An aspartate sits on one strand of the putative pterin-4-alpha-carbinolamine dehydratase from Ephemeroptericola cinctiostellae, and the starting nanobody meets it with hydrogen bonds from the backbone of CDR2. Neighboring strands and loops of this target form the rest of the site.

Target sequence: MVDVSDELKNSVECLSGWDHDVLFSMIHKTFVFKNFNQAFGFMTRVALYAEQVNHHPDWRNAWNTVHVILTTVDVGGLTIKDVAMAEFMDGVHSQIQAF

Starting nanobody: QVQLQESGGGLVQAGGSLRLSCAASGSISIINAMGWYRQAPGKQREFVAISLIVTIMIAGSVKGRFTISRDNAKNTVYLQMNSLEPEDTAVYYCNVLTPTNKYWGQGTQVTVSA

This is the structural model for those sequences.
Amino acid sequence: MVDVSDELKNSVECLSGWDHDVLFSMIHKTFVFKNFNQAFGFMTRVALYAEQVNHHPDWRNAWNTVHVILTTVDVGGLTIKDVAMAEFMDGVHSQIQAF
Amino acid sequence: QVQLQESGGGLVQAGGSLRLSCAASGSISIINAMGWYRQAPGKQREFVAISLIVTIMIAGSVKGRFTISRDNAKNTVYLQMNSLEPEDTAVYYCNVLTPTNKYWGQGTQVTVSA
């Protein structure tokens, strides 16, 4: 397990609505949408970003809900890529909710 | 409420194997992650292995020796521990993540003698 820096821990703590385990090995959040169309649109937008940055979430969708766990598997813990992904997801979620 | 029942701990000689089980029961609709942490005397609890929604993550210190598997129909996670070393001696705790809550087991003692 890679030791998580204080800077990374602070970045994680600044995320809204994301929970972490006691060792900062992963973060997770559940996104709820109006309908399936929005949930799938969210996942589609995130998937394009994920492929562009070569960093992919561990996630599941059922109807209007997307359950997300973020971690960097080859490191065995959190990295700045997980924080960046969380911020991107929050941005997409906010854009979808605004319309 | 979710209840966790851990089993499979005990005393084993170095080089031996154990298989831990953790069964979740109660008011469960969905389990997103199930896994194992451990705590040796006088040390902080540390991550061992977890079955996430799709993939798995295993601590570097046990990679190649421990494997994790999950039976979603039984809401049960397993930790197969091979090539055990005295340094693996700890209380092993089951951890379960649902969409709304985290749950911890009571812990099961694993002792590896030289």
């Amino acid at each position: 397990m890679v030791d998580v820096s204080d800077e990374l821990k602070n970045s994680v703590e600044c995320l809204s609505g994301w929970d972490h385990d006691v060792l900062f090995s992963m973060i997770h959040k559940t996104f709820v949408f109006k309908n399936f169309n929005q949930a799938f649109g969210f996942m589609t937008r995130v998937a394009l970003y994920a492929e562009q940055v070569n960093h992919h979430p561990d996630w599941r969708n059922a109807w209007n809900t997307v359950h997300v766990i973020l971690t960097t598997v080859d490191v065995g813990g959190l990295t700045i890529k997980d924080v960046a992904m969380a911020e991107f997801m929050d941005g997409v979620h906010s854009q979808i909710q605004a319309f | 409420q979710v209840q966790l029942q851990e089993s499979g701990g005990g005393l084993v000689q170095a080089g031996g194997s154990l298989r831990l089980s953790c069964a979740a029961s109660g008011s469960i609709s969905i389990i997103n992650a199930m896994g194992w942490y451990r705590q040796a005397p006088g040390k902080q609890r540390e991550f061992v292995a977890i079955s996430l929604i799709v993939t798995i993550m295993i601590a570097g210190s046990v990679k190649g020796r421990f494997t994790i598997s999950r039976d979603n129909a039984k809401n049960t996670v397993y930790l197969q521990m091979n090539s055990l070393e005295p340094e693996d001696t700890a209380v092993y705790y089951c951890n379960v993540l649902t969409p709304t809550n985290k749950y911890w087991g009571q812990g099961t003692q694993v002792t590896v003698s030289a």

All structures here are computed, and every outcome is judged from the modelled interface rather than measured. Numbering runs sequentially along each chain and follows no antibody scheme.

At the start, the binder's I53, T55 and V54 gather around that aspartate, target D58. The binder's CDR3 lies against target H28, H67 and I69, while its framework residue Y37 reaches target D21 and L23. Each step makes one or more replacements in the baseline, the best design so far.

The first step, L97A in CDR3, is predicted to destabilize the complex. The binder's leucine rests against target H28 and I69, whereas the alanine variant cannot be placed reliably on the target. A lone methyl group is probably too short to cover that surface. L97 stays.

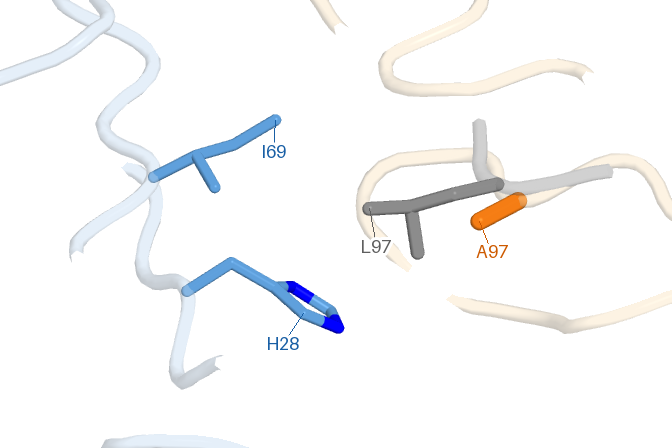
L97A beside target H28 and I69, with the old side chain in gray, the new one in orange and target residues in blue. Throughout, dashed lines are the polar contacts of just the one model drawn; the discussion ignores those that don't recur across predictions.

With I53S in CDR2, predicted affinity falls. The isoleucine hydrogen-bonds through its backbone to target D58 and nestles among target D58, W59, R60, H67 and I69. Serine yields no dependable model of the complex, plausibly because it removes most of the nonpolar surface filling this spot. The baseline is unchanged.

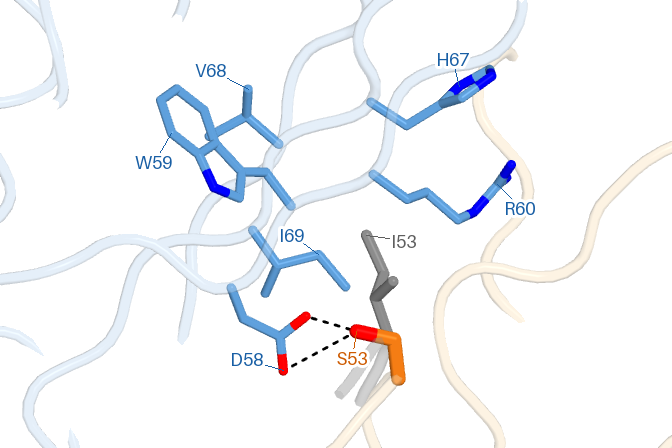
I53S among target D58, W59, R60, H67 and I69.

N32T, in CDR1, is predicted to be damaging. The asparagine only grazes target R60, H67 and I69, yet with threonine the binding arrangement becomes uncertain. Such faint contacts do not explain the loss, although threonine's branch next to the backbone may fit poorly. The replacement is dropped.

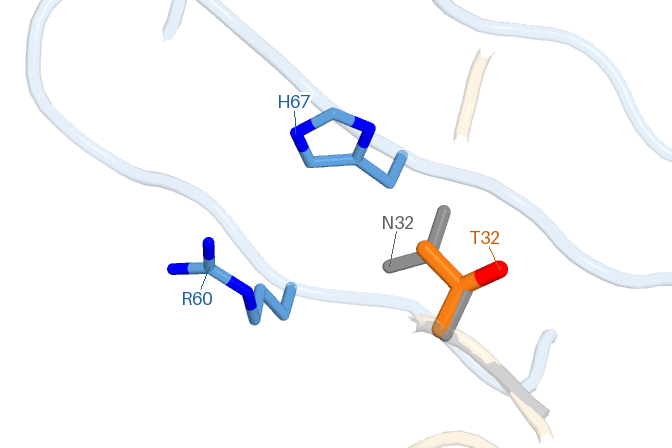
N32T near target R60 and H67.

The CDR2 replacement I56F is predicted to be tolerated, with no clear gain. Either side chain merely brushes target V73, so the aromatic ring seems to find little new surface. Elsewhere, binder F47 loses its contact with target M1. The baseline keeps I56.

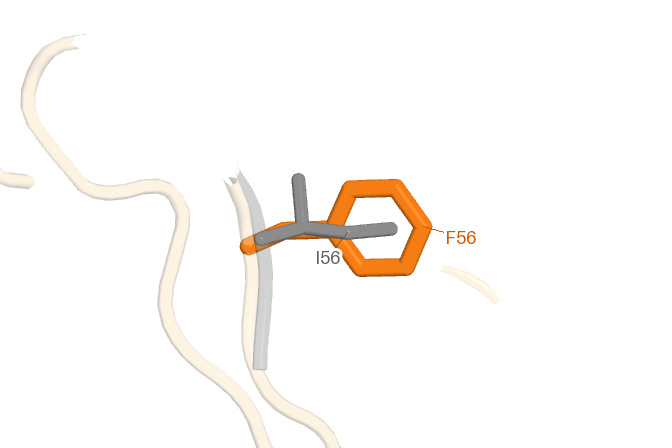
I56F, with no target residue close enough to be drawn.

When CDR2 takes L52I, the modelled interface deteriorates. Leucine lies against target D58 and I69, and the isoleucine variant has no trustworthy placement. The two residues are equal in size and similarly hydrophobic, which points to shape: moving the branch toward the backbone may crowd the loop. The baseline stands.

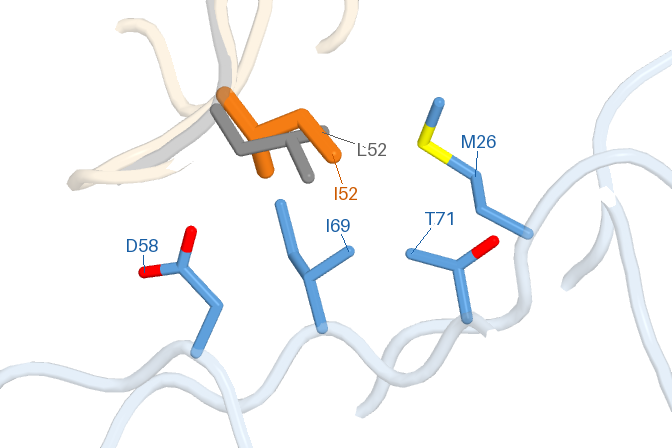
L52I with target M26, D58, I69 and T71.

Predicted affinity is lower with I53V in CDR2. Valine keeps isoleucine's branching and nonpolar character but is a carbon shorter, and no convincing complex emerges. The missing carbon may be needed to span the space from target D58 and W59 across to H67 and I69. I53 is retained.

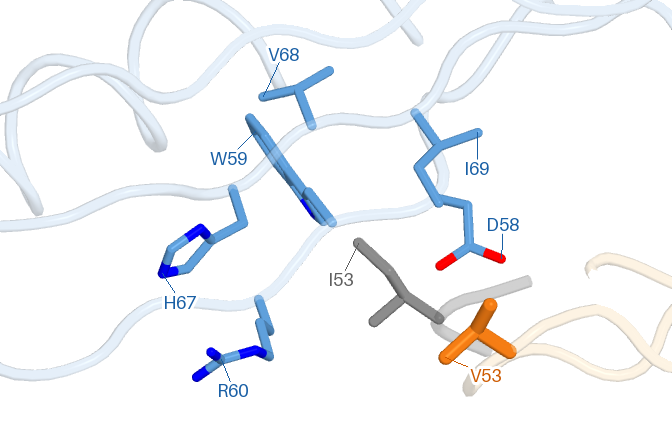
I53V surrounded by target D58, W59, R60, H67 and I69.

L52M, in CDR2, is predicted to stabilize the complex. Where leucine touches target D58 and I69, methionine keeps I69 and trades D58 for T71. Its longer, unbranched chain can probably bend along the target strand in a way that neither leucine nor isoleucine can. M52 enters the baseline.

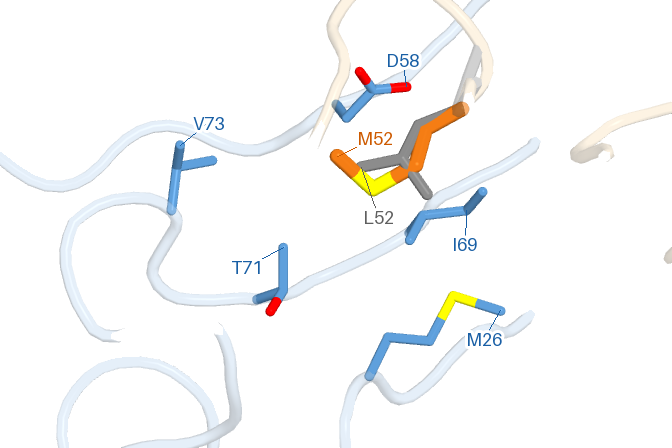
L52M alongside target M26, D58, I69, T71 and V73.

V54F in CDR2 leaves predicted affinity about level. The side chain's contact moves from target D58 to R60, while the binder's backbone hydrogen bond to D58 survives. This suggests that the main chain matters more here than the size of the side chain. V54 remains in the baseline.

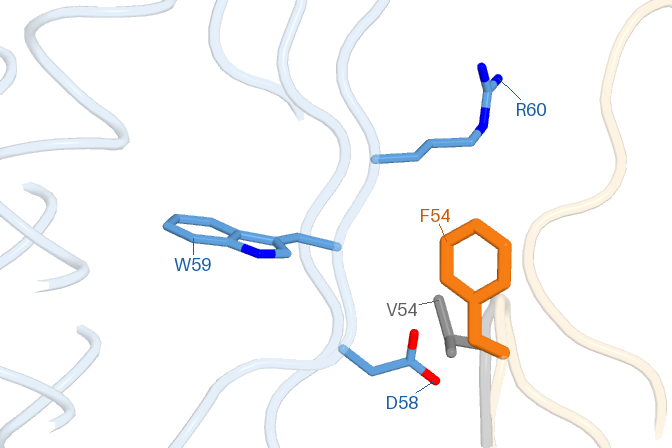
V54F next to target D58, W59 and R60.

The next step combines I30T in CDR1 with M52F and T55L in CDR2, and predicted affinity falls sharply. In the baseline, binder I30 skims target R60 and H67, binder M52 lies on target I69 and T71, and the backbone of binder T55 bonds to target D58. The variant cannot be positioned with confidence. A rigid ring at position 52 might be hard to accommodate, but no single replacement can be blamed, and all are discarded.

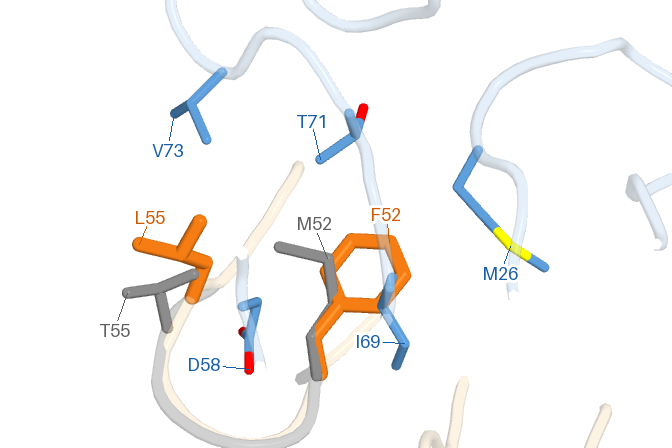
M52F and T55L with target M26, D58, I69, T71 and V73.

N32W in CDR1 is predicted to destabilize the complex. Asparagine's glancing contacts with target R60, H67 and I69 give way to an unresolved binding arrangement. Tryptophan's double ring may be too bulky for the available gap, and it is not carried forward.

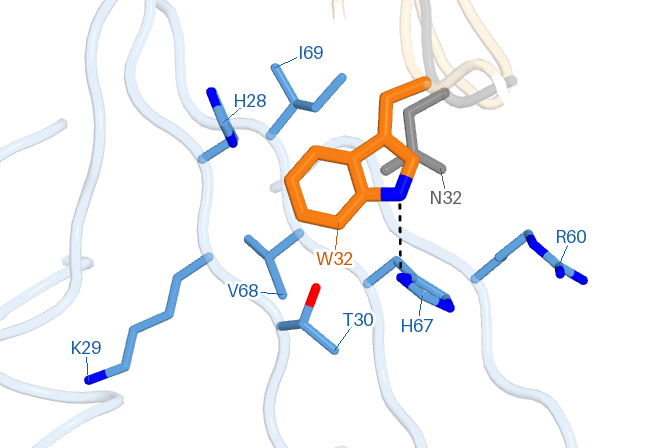
N32W facing target H28, T30, R60, H67 and I69.

The modelled interface deteriorates severely with I53K in CDR2. Isoleucine's broad contact with target D58, W59, R60, H67 and I69 has no reliable counterpart in the variant. Lysine might look like a partner for the aspartate, but it probably brings a charge into a snug space, close to the target's positive R60. The baseline keeps isoleucine.

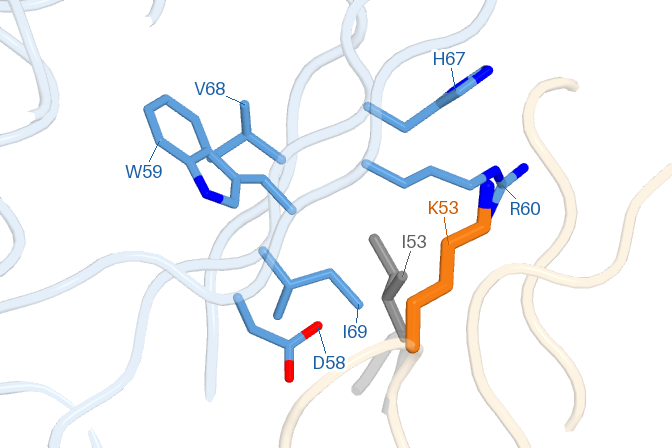
The I53K variant laid onto the earlier design's pose, with target D58, W59, R60, H67 and I69.

With N32L in CDR1, predicted affinity rises sharply. Asparagine hardly reaches target R60, H67 and I69, whereas leucine settles against H67. Leucine resembles asparagine in length and branch point but ends in a nonpolar tip, which suits the face of a histidine ring. It may thus add packing without threonine's early branch or tryptophan's bulk. L32 joins M52 in the baseline.

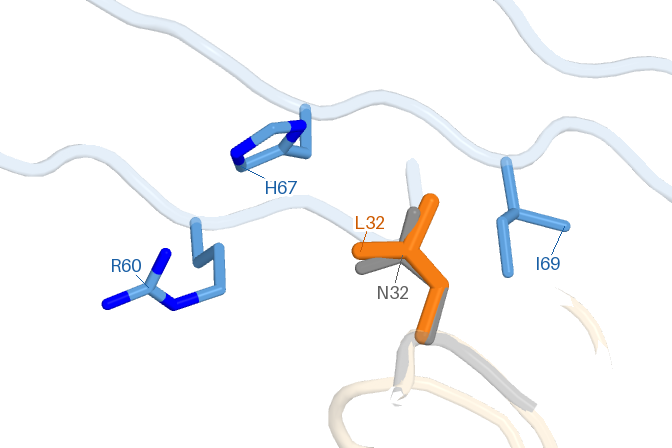
N32L beside target R60, H67 and I69.

L32V, at the same CDR1 position, is predicted to be highly damaging. The side chain's contact shifts from target H67 to I69. Binder L97 gains a contact with target M26, and binder W104 with target V22, but these do not compensate. Like threonine, valine is short and branches early, so it probably cannot cover the histidine as leucine does. L32 stays.

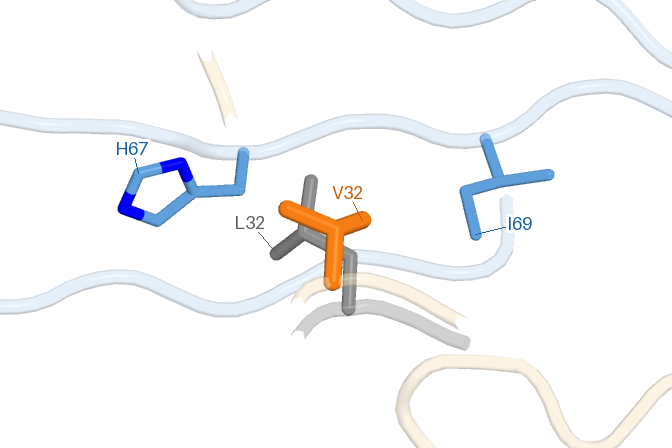
L32V with target H67 and I69.

The modelled interface improves with I50V in CDR2. Isoleucine touches target M26, while valine meets target F24. Binder F47 and N95 also gain contact with that phenylalanine, and binder M52 reaches target M26, although binder K102 loses its hydrogen bond to the backbone of target H20. The smaller side chain appears to make room for the target's aromatic ring to settle in. V50 is carried forward.

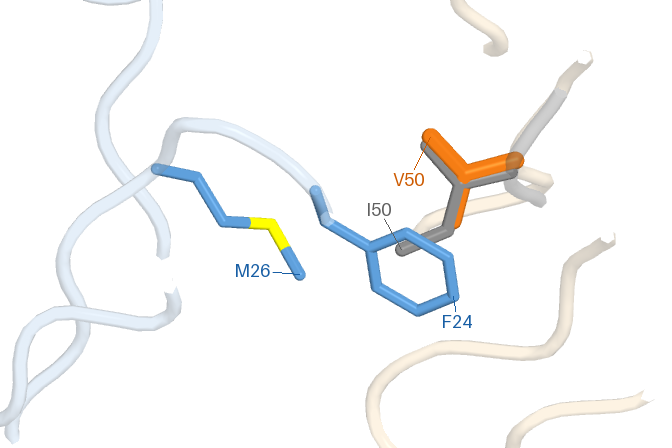
I50V near target F24 and M26.

Together, V54T and T55R in CDR2 and N95R in CDR3 are predicted to be advantageous. Binder T54 keeps the backbone bond to target D58 and exchanges valine's packing for a side-chain hydrogen bond to it. Binder R55 gives up threonine's backbone bond to that aspartate, lying against it instead and bonding to the backbone of target H56. Binder R95 retains asparagine's contact with target F24, adds target L23 and forms a salt bridge with target D21.

Nearby, binder A33 and L97 gain contact with target F24, and L97 also meets target D21 while leaving target H28. Better pairing with the target's polar groups is a plausible cause of the gain, but the credit cannot be divided among the replacements. All three enter the baseline.

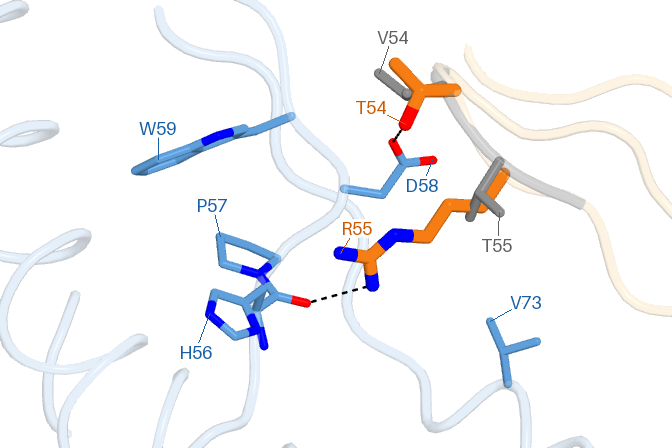
T55R and V54T with target H56, P57, D58, W59 and V73.

Combining L32H and A33M in CDR1 with M57Y in CDR2 is predicted to destabilize the complex greatly. Beforehand, binder L32 rests on target H28 and H67, binder A33 on target F24, and binder M57 on target T71, V73 and G76. Afterward, the model offers no credible placement. Added polarity or bulk could disturb any of these close fits, and the step does not reveal which. None is kept.

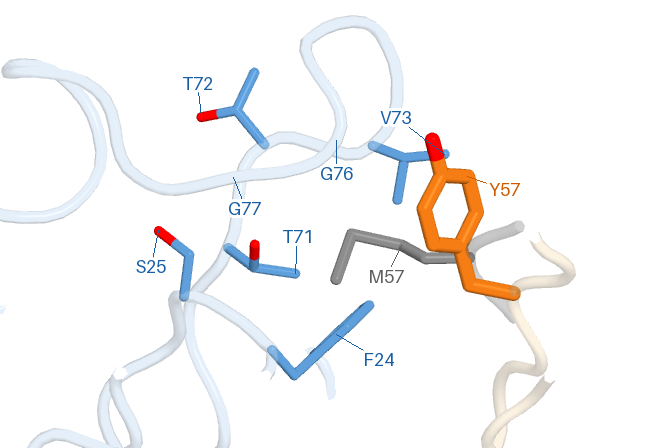
M57Y among target F24, T71, T72, V73 and G76.

T54N in CDR2 is predicted to be neutral. Asparagine preserves threonine's backbone and side-chain hydrogen bonds to target D58 and also bonds to the backbone of target W59. Binder K102 gains a salt bridge with target D19, while binder M57 loses touch with target V73. New polar contacts must compete with water, which may be why they bring no net gain. T54 remains.

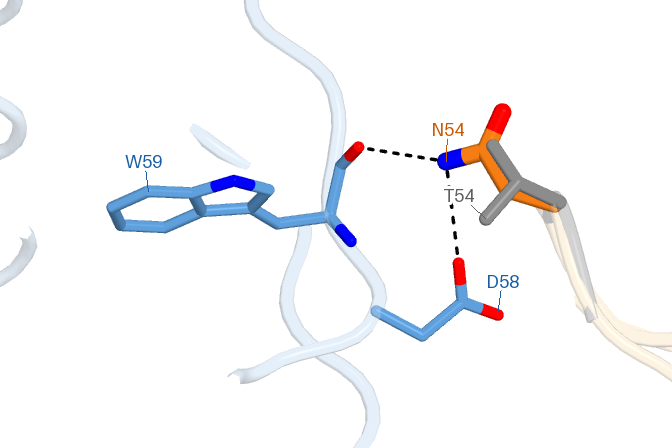
T54N next to target D58 and W59.

When I53K is made in the CDR2 of the current baseline, predicted affinity is lower. This time the variant can be placed: lysine holds the backbone bond to target D58 and still lies against R60, but loses isoleucine's packing with target D58, W59, H67 and I69. Binder I31 gains a backbone bond to target R60, binder L32 reaches target I69, and binder L97 trades target F24 for H28. These adjustments apparently cannot make up for the lost nonpolar fit, and I53 stays.

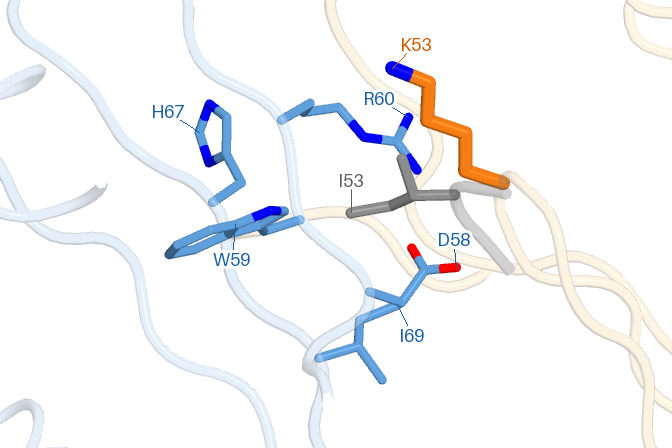
I53K amid target D58, W59, R60, H67 and I69.

The best design overall carries N32L, I50V, L52M, V54T, T55R and N95R, and its predicted affinity is far higher than that of the starting nanobody. Its interface is modelled with confidence, though whether it really binds is unknown.

Final nanobody: QVQLQESGGGLVQAGGSLRLSCAASGSISIILAMGWYRQAPGKQREFVAVSMITRIMIAGSVKGRFTISRDNAKNTVYLQMNSLEPEDTAVYYCRVLTPTNKYWGQGTQVTVSA

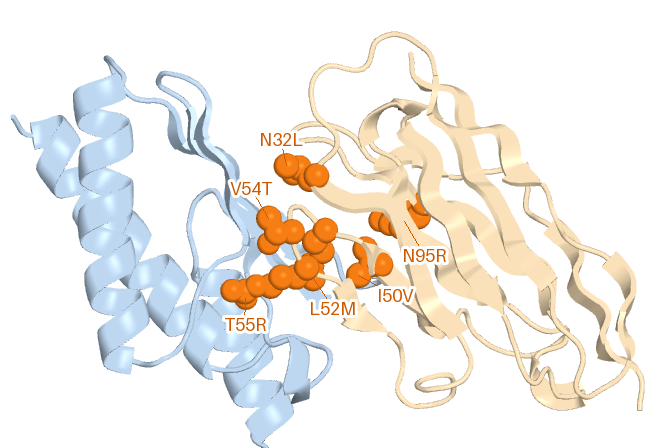
The whole final complex, with the target in pale blue, the binder in pale orange and the side chains that differ from the start as orange spheres.

Against this target, the predictions favor a binder whose CDR2 backbone hydrogen-bonds to target D58, flanked by nonpolar side chains of the right shape. They prefer isoleucine at binder position 53, reaching target W59, R60, H67 and I69, leucine at position 32 against target H67, and a flexible methionine at position 52 across target M26, I69 and T71. Around target F24 and M26, they favor a compact valine at binder position 50 and keeping leucine at 97.

Polar contacts complete the favored interface: binder T54 with target D58, binder R55 with the backbone of target H56, and binder R95, joined by K102, with target D21. The support for T54, R55 and R95 applies only to the group. Binder position 54 accepts quite different side chains, all of which keep its backbone bond, and position 56 tolerates an aromatic ring.

The predictions argue against shortening or charging binder position 53, cutting position 97 down to alanine, placing a branch next to the backbone at 32 or 52, and putting tryptophan at 32. At these closely fitted positions, even a replacement that looks conservative can lower predicted affinity.